# Antibody Fv variants against Arabidopsis FKBP17-3

The target is the FKBP-type domain of the chloroplastic peptidyl-prolyl cis-trans isomerase FKBP17-3 from Arabidopsis thaliana.

Target sequence: GYLVVFDVKGQVHGTEQVFVDTFGGKGKSLAMVMDSRPYSKGLCQGIEHVLRSMKAGGKRRVIIPPSLGFGDRNVEFGQGLEIPPSATLDYIIEVDTVY

Starting Fv: VH: EVQLVESGGGLVQPGGSLRLSCAASGFTFRFSAMNWVRQAPGKGLEWVGEIRLKPFGYTTHYAESVKGRFTISRDDSKNSLYLQMNSLKTEDTAVYYCARADGTFVVNKGYLGGFGPWGQGTTVTVSS VL: DIVMTQTPLSLSVTPGQPASISCKSSQSLVEDNVFTFLNWVLQKPGQSPQRLIYEASDRASGVPDRFSGSGSGTDFTLKISRVEAEDVGVYYCMQTLDGPTFGQGTKLEIK

Predicted complex (target, then binder):
């Protein structure tokens, strides 16, 4: 499998609700192994697919449909943050390193 | 099936040395950070140290109680984790577990998936 | 080191009744409002530790939904909605933010 180091900002499409944001601070980048399950909170199948197509230094904006996102699940983060079922997700992704 | 199996425990005198091994199977070992955790008789769990992935230079970190005396290493070609214990003390007596740090991690911080699976443990007794 | 303080240290529960365990950390375990480095581990009698909850509230594979985790910042709670005999053991909270540390453990018994 691949290992990708990247930054991500995710929010519910059509809202101002940001559920993950690793930009803005050094040492906050994520490392994800491709084909690894389950995904950590705020990540999904759609993100994995996008990362597979990206090169180091790349930056993309993507819209992820529920079928590649969280589906019908109600996703609950700490601090009262909650993603409703069938949410469409907006992401900004920037890849630092691909291994 | 994801599996971790520790070995190498035994009885050793204070000041002695011992090397523990942890054999891994059922997952991509080279992309998992690995940890040692110990449990003294009748006591709680105590983290011993970690070793990170090759892309991050196989960096290691240790609890203060073992720093300078214990060394963690790994051999990704053999799916194996090691703990070299030197200058052993009676307070090092414990069951030693290896554990995989699972999931996505925040670079320069920790892992979000916690520790799992854990091995069955191997017993180290440091006594005169 | 981040100090993890559990209460109670011992808990005796009638089968079918709820149980609640508190874990407090000496500093926030939440980074960037979303990453929560708080975990719960169960060690059943005579067994190795097993992952129960990660990211404060996510159940590990195979963990029944009667277990739930909650909390943020420095205050976290593990709840068992209906305690069963198989739930006996010692429950530890663990932080993985910076040099993992464990709470003292909470021994759960059936009365």
């Amino acid at each position: 499998g691949y290992l990708v180091v990247f930054d991500v900002k995710g929010q519910v499409h059509g809202t101002e609700q940001v559920f993950v944001d690793t930009f803005g601070g050094k040492g906050k980048s994520l490392a994800m192994v491709m084909d690894s399950r389950p995904y950590s909170k705020g990540l999904c199948q759609g993100i994995e697919h996008v990362l597979r197509s990206m090169k180091a230094g790349g930056k993309r904006r993507v819209i992820i449909p529920p079928s590649l996102g969280f589906g019908d699940r109600n996703v609950e983060f700490g601090q009262g943050l909650e993603i409703p079922p069938s949410a469409t997700l907006d992401y900004i992704i920037e890849v630092d390193t691909v291994y | 099936e994801v599996q971790l199996v520790e070995s190498g425990g035994g009885l050793v005198q204070p000041g002695g040395s011992l090397r523990l091994s942890c054999a891994a199977s059922g997952f991509t070992f080279r992309f998992s950070a690995m940890n040692w955790v110990r449990q003294a008789p009748g006591k709680g769990l105590e983290w011993v140290g970690e070793i990170r992935l090759k892309p991050f230079g196989y960096t290691t970190h240790y609890a203060e109680s073992v720093k300078g005396r214990f060394t963690i290493s790994r051999d990704d070609s053999k799916n194996s984790l090691y703990l070299q214990m030197n200058s052993l003390k009676t307070e090092d007596t414990a069951v030693y577990y290896c554990a995989r740090a699972d999931g996505t991690f925040v670079v320069n911080k920790g892992y979000l998936g916690g520790f799992g699976p854990w091995g069955q443990g191997t017993t180290v007794t440091v006594s005169s | 080191d981040i100090v993890m303080t559990q209460t109670p240290l011992s808990l005796s529960v009638t089968p079918g009744q709820p149980a609640s365990i508190s874990c407090k950390s000496s500093q926030s375990l939440v980074e960037d409002n979303v990453f929560t480095f708080l975990n719960w581990v169960l060690q059943k009698p005579g067994q190795s530790p097993q992952r129960l909850i990660y990211e404060a509230s996510d159940r590990a594979s195979g963990v029944p939904d009667r277990f739930s985790g909650s909390g943020s910042g420095t205050d976290f709670t593990l709840k068992i909605s209906r305690v069963e005999a198989e739930d006996v053991g010692v429950y530890y909270c663990m932080q993985t933010l910076d040099g993992p540390t464990f709470g003292q453990g909470t021994k759960l018994e059936i009365k």

All structures and outcomes come from computational prediction and scoring of the interface, and none has been confirmed by experiment.

## CDR-L2 and target Lys41

VL Asp58Tyr (numbering is sequential along each chain) replaces a CDR-L2 aspartate that forms a salt bridge with Lys41, in a target loop. Predicted binding is essentially unchanged, and the starting Fv remains the template, the design on which further mutations are made. The tyrosine only grazes target Tyr39, Ser40 and Lys41, while VL Glu55 loses a hydrogen bond to that lysine. Loose contact from the large ring may offset the lost polar interactions.

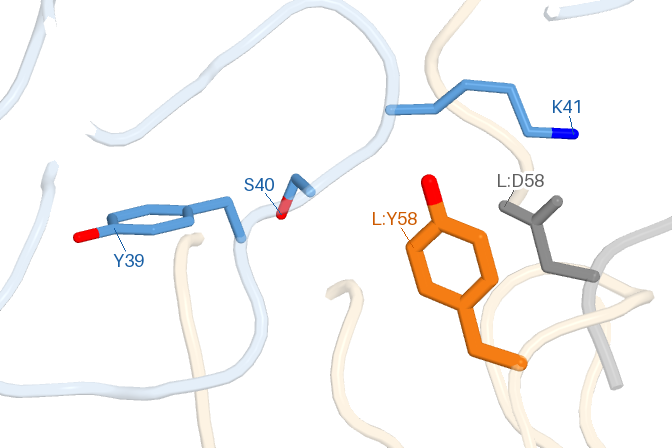
VL Asp58Tyr, with the old side chain in gray, the new one in orange, and target Tyr39, Ser40 and Lys41 in blue. Only one of the repeated predictions is pictured each time, with dashes for its possible hydrogen bonds; the text follows the consensus of the predictions, so the two can differ.

VL Glu55Trp alters a residue that rests against target Ser40 and makes backbone-mediated hydrogen bonds with Lys41. The variant ranks lower than the template. Tryptophan lies against both target residues but forms none of those bonds, which suggests that bulk cannot substitute for the polar fit of glutamate.

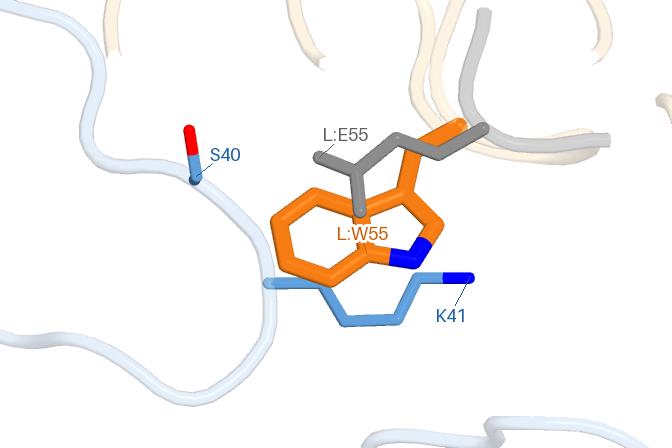
VL Glu55Trp beside target Ser40 and Lys41.

VL Ser57Asp puts an acid in place of a serine that hydrogen-bonds to target Lys41. Predicted binding is improved, and this variant becomes the template. The aspartate forms a salt bridge with the lysine, while VH Asn108 loses contact with target Gly27. The charge pairing may contribute to the gain, although a comparison with serine alone does not show that a charge is required.

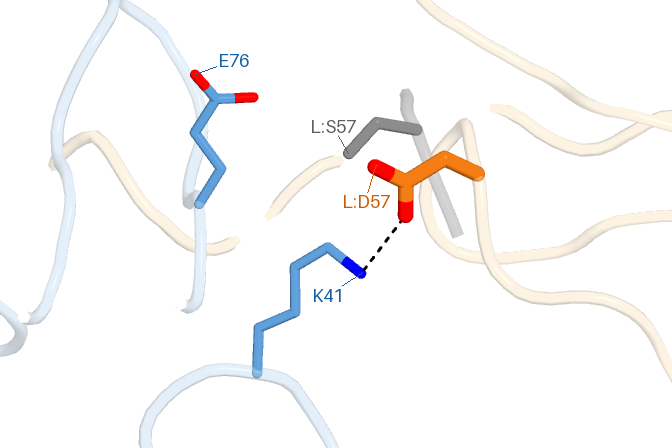
VL Ser57Asp with target Lys41 and Glu76.

## The VL loops and CDR-H3

VL Asn33Glu changes a CDR-L1 residue that only brushes target Phe77 and Gly78. The variant is inferior by the score. Glutamate makes marginal contact with target Gln79, and packing is lost between VH Phe31 and target Leu3, VH Phe56 and target Ala31, and VL Val34 and target Lys41. These scattered losses may reflect a shift in how the Fv sits.

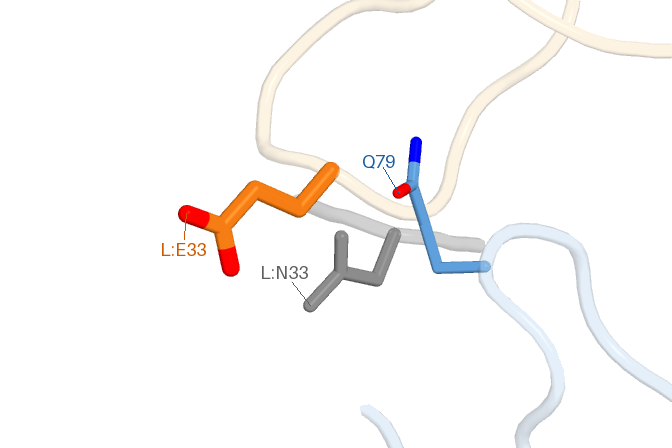
VL Asn33Glu near target Gln79.

VL Asn33Gly removes the same side chain, with its faint contact to target Phe77 and Gly78. The result is a poorer predicted binder. Glycine has no consistent contact with the target, and VH Phe56 again leaves target Ala31. Since this mutation adds neither charge nor bulk, the asparagine may matter for the shape of its own loop.

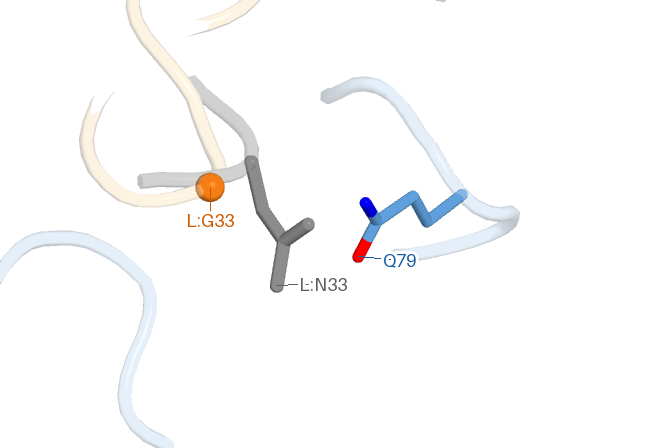
VL Asn33Gly with target Gln79.

VH Val107Tyr enlarges a CDR-H3 residue that sits against target Ser29 and shares a main-chain hydrogen bond with it. Predicted binding is reduced. Tyrosine keeps both interactions and also reaches target Gly27, so the contacts do not explain the loss. A large, rigid ring may be awkward to accommodate beside the paired backbones.

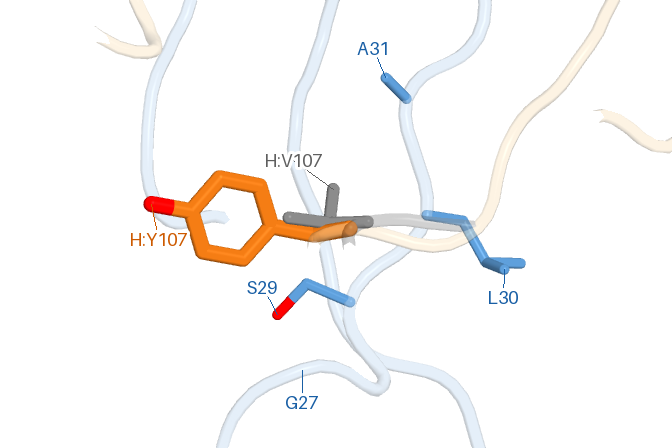
VH Val107Tyr alongside target Gly27, Ser29, Leu30 and Ala31.

VL Asp58Ser exchanges one of the salt-bridge partners of target Lys41 for a small neutral residue. This variant ranks lower. Serine scarcely reaches the lysine, and VH Phe56 loses target Ala31, although VH Asn108 regains target Gly27. Serine probably offers too little surface to compensate for the bridge as tyrosine might, though the two are tested on different templates.

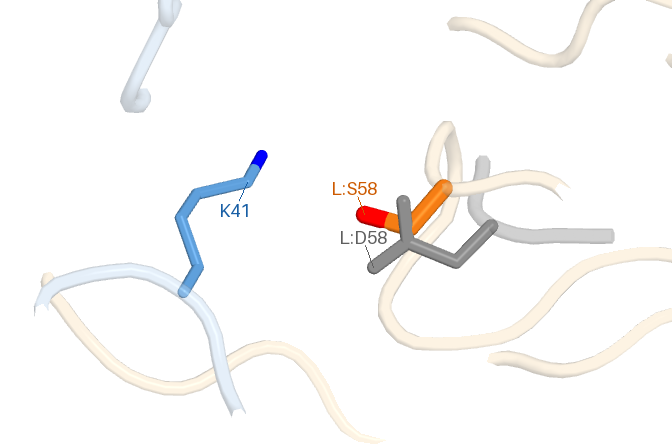
VL Asp58Ser near target Lys41.

VL Glu31Lys reverses the charge of a CDR-L1 residue in glancing contact with target Lys28. The variant is a poorer predicted binder than the template. The new lysine finds no stable partner on the target, VH Phe56 loses target Ala31, and VH Thr104 loses its hydrogen bond to target Ser40. Repulsion from target Lys28 is a plausible cause, since charges interact without touching.

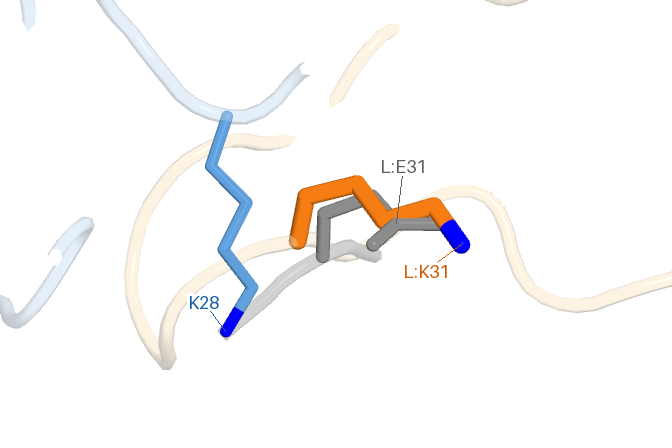
VL Glu31Lys with target Lys28.

VL Asn33Asp swaps the amide that skims target Phe77 and Gly78 for an acid of nearly the same shape. Predicted binding is reduced. Aspartate just reaches target Gln79, VH Asn108 gains contact with target Gly27, and VH Phe31 loses target Leu3. With glutamate, glycine and aspartate all inferior, the neutral amide may support the loop conformation, though its sparse target contacts cannot establish this.

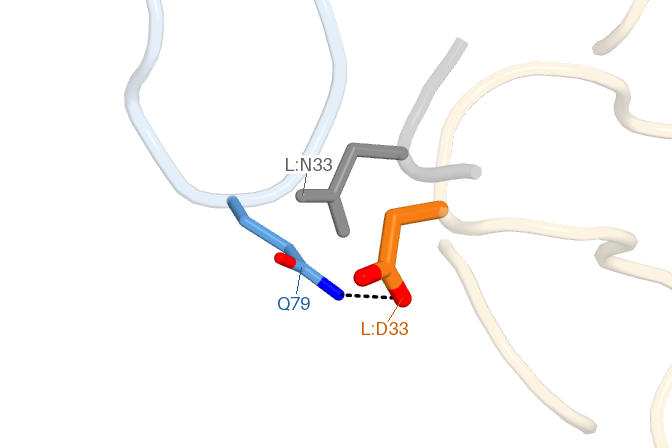
VL Asn33Asp near target Gln79.

## The VH loops and CDR-L2

VH Pro55Ala alters a CDR-H2 proline that, in the starting complex, lies against the target strand residues Leu3 and Tyr99. The variant ranks about level with the template and is not carried forward. Alanine touches only target Tyr99, so a small nonpolar side chain appears sufficient without the proline ring.

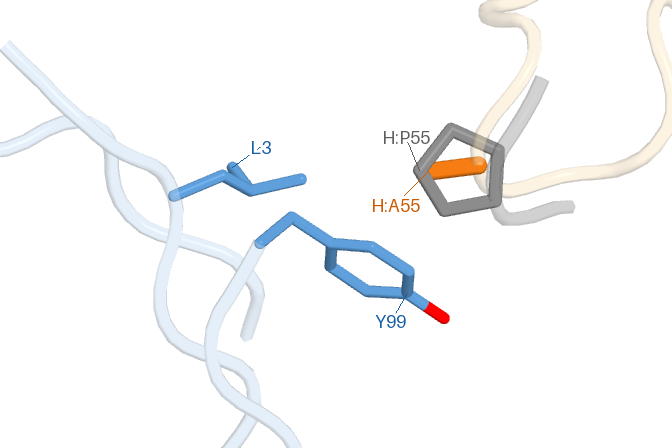
VH Pro55Ala with target Leu3 and Tyr99.

VL Glu55Asp shortens an acid that contacts target Ser40 and Lys41 and hydrogen-bonds to the lysine's backbone. It is inferior by the score. Aspartate keeps that bond and gains a salt bridge to the lysine, but no longer packs against either residue. Elsewhere, VH Asn108 gains a contact, while VH Phe56, VH Thr104 and VL Phe35 give up interactions with target Ala31, Ser40 and Thr22, respectively. Taken with the tryptophan variant, this suggests that the position needs both the reach and the polarity of glutamate.

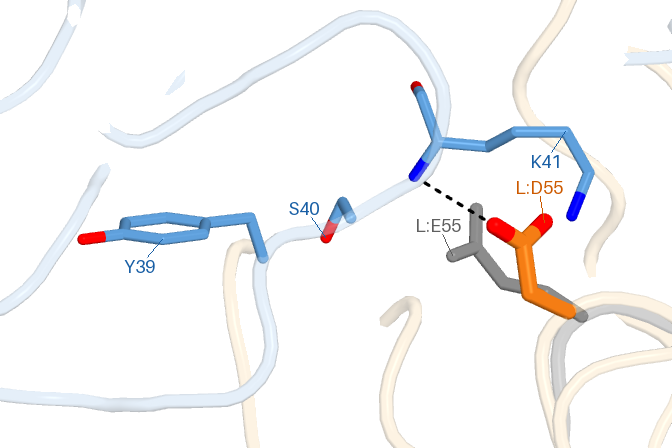
VL Glu55Asp beside target Tyr39, Ser40 and Lys41.

VH Val107Leu lengthens the aliphatic residue that contacts target Ser29 and pairs with its backbone. Predicted binding is about unchanged, and the template keeps valine. Leucine preserves those interactions and extends to target Val5 and Ala31. VH Thr104 gains a backbone hydrogen bond to target Ser40, while VH Phe31 loses target Leu3. The gains and losses may cancel, and the site seems to accept an aliphatic chain more readily than tyrosine.

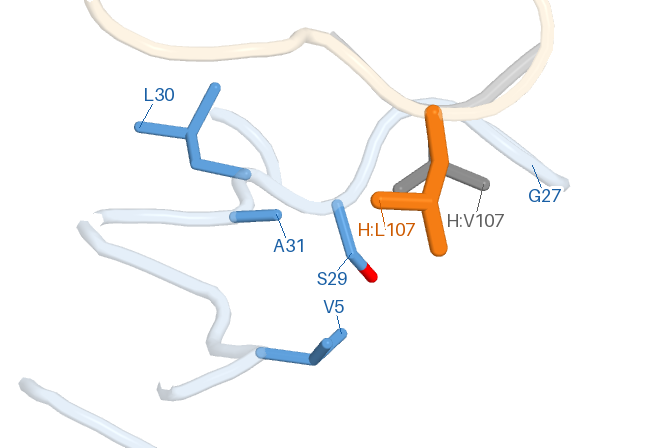
VH Val107Leu with target Val5, Gly27, Ser29, Leu30 and Ala31.

VH Leu53Ile moves the branch point of a CDR-H2 side chain that lightly touches target Leu3. The variant is comparable by the score and is not retained. Isoleucine makes the same faint contact, probably too peripheral for the difference in shape to matter.

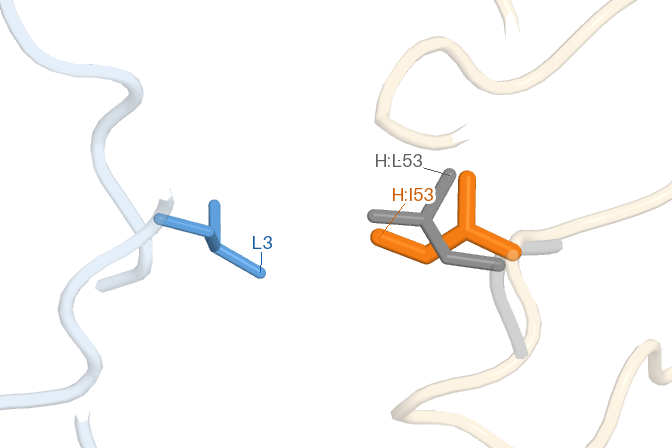
VH Leu53Ile near target Leu3.

VH Thr104Val substitutes a methyl for the hydroxyl of a CDR-H3 residue that touches target Leu30 and hydrogen-bonds to Ser40. The ranking is much the same, so threonine stays. Valine loses the bond but fits against target Leu30, Met32 and Ser40, and VL Glu55 gains a salt bridge with target Lys41. This partly polar, partly nonpolar patch apparently suits either chemistry.

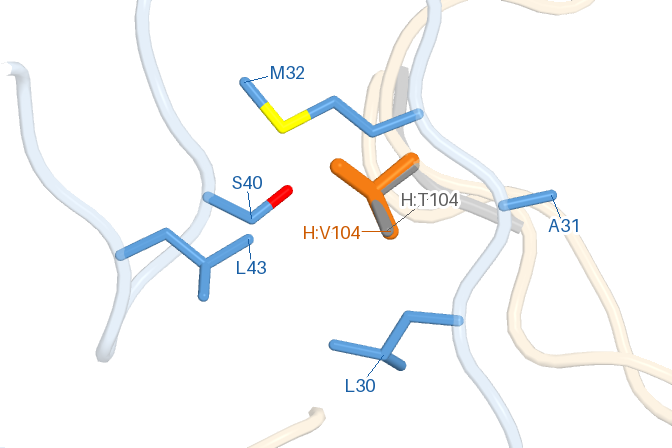
VH Thr104Val among target Leu30, Ala31, Met32, Ser40 and Leu43.

## VL contacts around target Lys28 and Lys41

VL Asp32Phe places an aromatic ring where a CDR-L1 aspartate lies against target Lys28 and forms a salt bridge with it. The variant is superior by the score and becomes the template. Phenylalanine packs against target Asp21, Thr22 and Lys28, while VL Asn33 gains contact with target Leu81 and VL Phe35 with target Ser40. VH Phe56 loses target Ala31, and VH Thr104 loses both its contact with target Leu30 and its hydrogen bond to Ser40. The broader VL packing probably outweighs these losses and the missing bridge, and removing an acid near target Asp21 may also help.

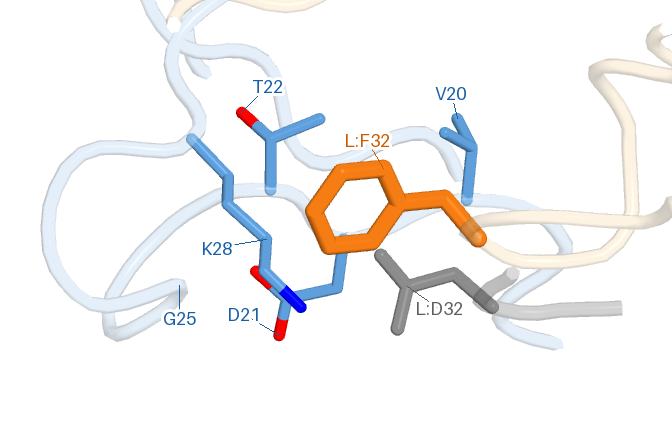
VL Asp32Phe with target Val20, Asp21, Thr22, Gly25 and Lys28.

VL Asp57Trp replaces the introduced aspartate, which forms a salt bridge with target Lys41. Predicted binding is essentially unchanged, and the template keeps aspartate. Tryptophan makes only slight contact with the lysine, so the contacts do not account for the tie. The bridge appears dispensable on this template, which cautions against attributing the earlier gain over serine to charge alone.

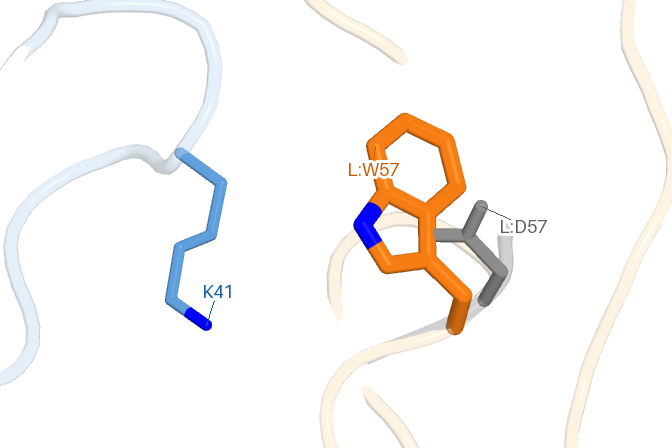
VL Asp57Trp near target Lys41.

## The whole interface

The best design carries VL Asp32Phe + Ser57Asp, with VH unaltered. It ranks far higher than the starting Fv, and its interface is predicted with confidence.

Final Fv: VH: EVQLVESGGGLVQPGGSLRLSCAASGFTFRFSAMNWVRQAPGKGLEWVGEIRLKPFGYTTHYAESVKGRFTISRDDSKNSLYLQMNSLKTEDTAVYYCARADGTFVVNKGYLGGFGPWGQGTTVTVSS VL: DIVMTQTPLSLSVTPGQPASISCKSSQSLVEFNVFTFLNWVLQKPGQSPQRLIYEADDRASGVPDRFSGSGSGTDFTLKISRVEAEDVGVYYCMQTLDGPTFGQGTKLEIK

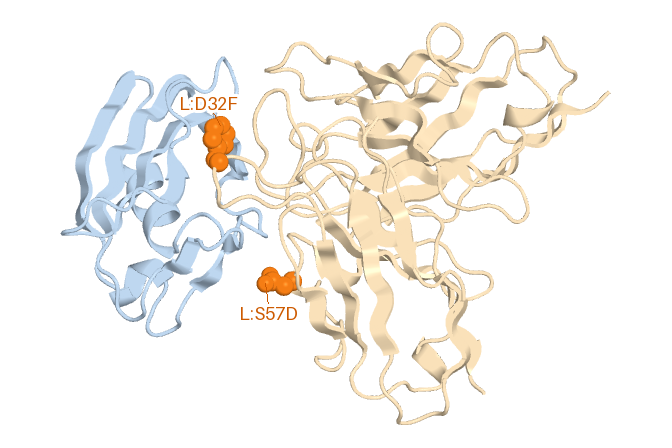
The final complex, with the target in pale blue, the Fv in pale orange, and the side chains from VL Asp32Phe + Ser57Asp as orange spheres.

The predictions favor a binder that meets target Ser40 and Lys41 with a largely acidic CDR-L2. Glutamate is preferred at VL position 55, apparently for its length and hydrogen bonding together. Aspartate suits VL positions 57 and 58, although tryptophan at the former and tyrosine at the latter each rank about as well. In CDR-L1, the predictions favor an aromatic ring at VL position 32, against target Asp21, Thr22 and Lys28, with VL Glu31 and Asn33 retained. The neighboring VL Val34 and Phe35, which are not varied, supply nonpolar contact around target Val20.

In the modelled VH interface, Phe105 and Val107 pair their backbones with target Ala31 and Ser29, while VH Phe31 and Phe56 cover the hydrophobic strand surface around target Leu3. Conservative changes are tolerated without predicted gain: leucine or isoleucine at VH position 53, proline or alanine at 55, threonine or valine at 104, and valine or leucine at 107.

The predictions disfavor lysine at VL position 31, an acid or glycine at VL 33, tryptophan or aspartate at VL 55, serine at VL 57 or 58, and tyrosine at VH 107. They also suggest judging a salt bridge together with the packing around it, since a variant can gain one and rank lower, or lose one and rank higher.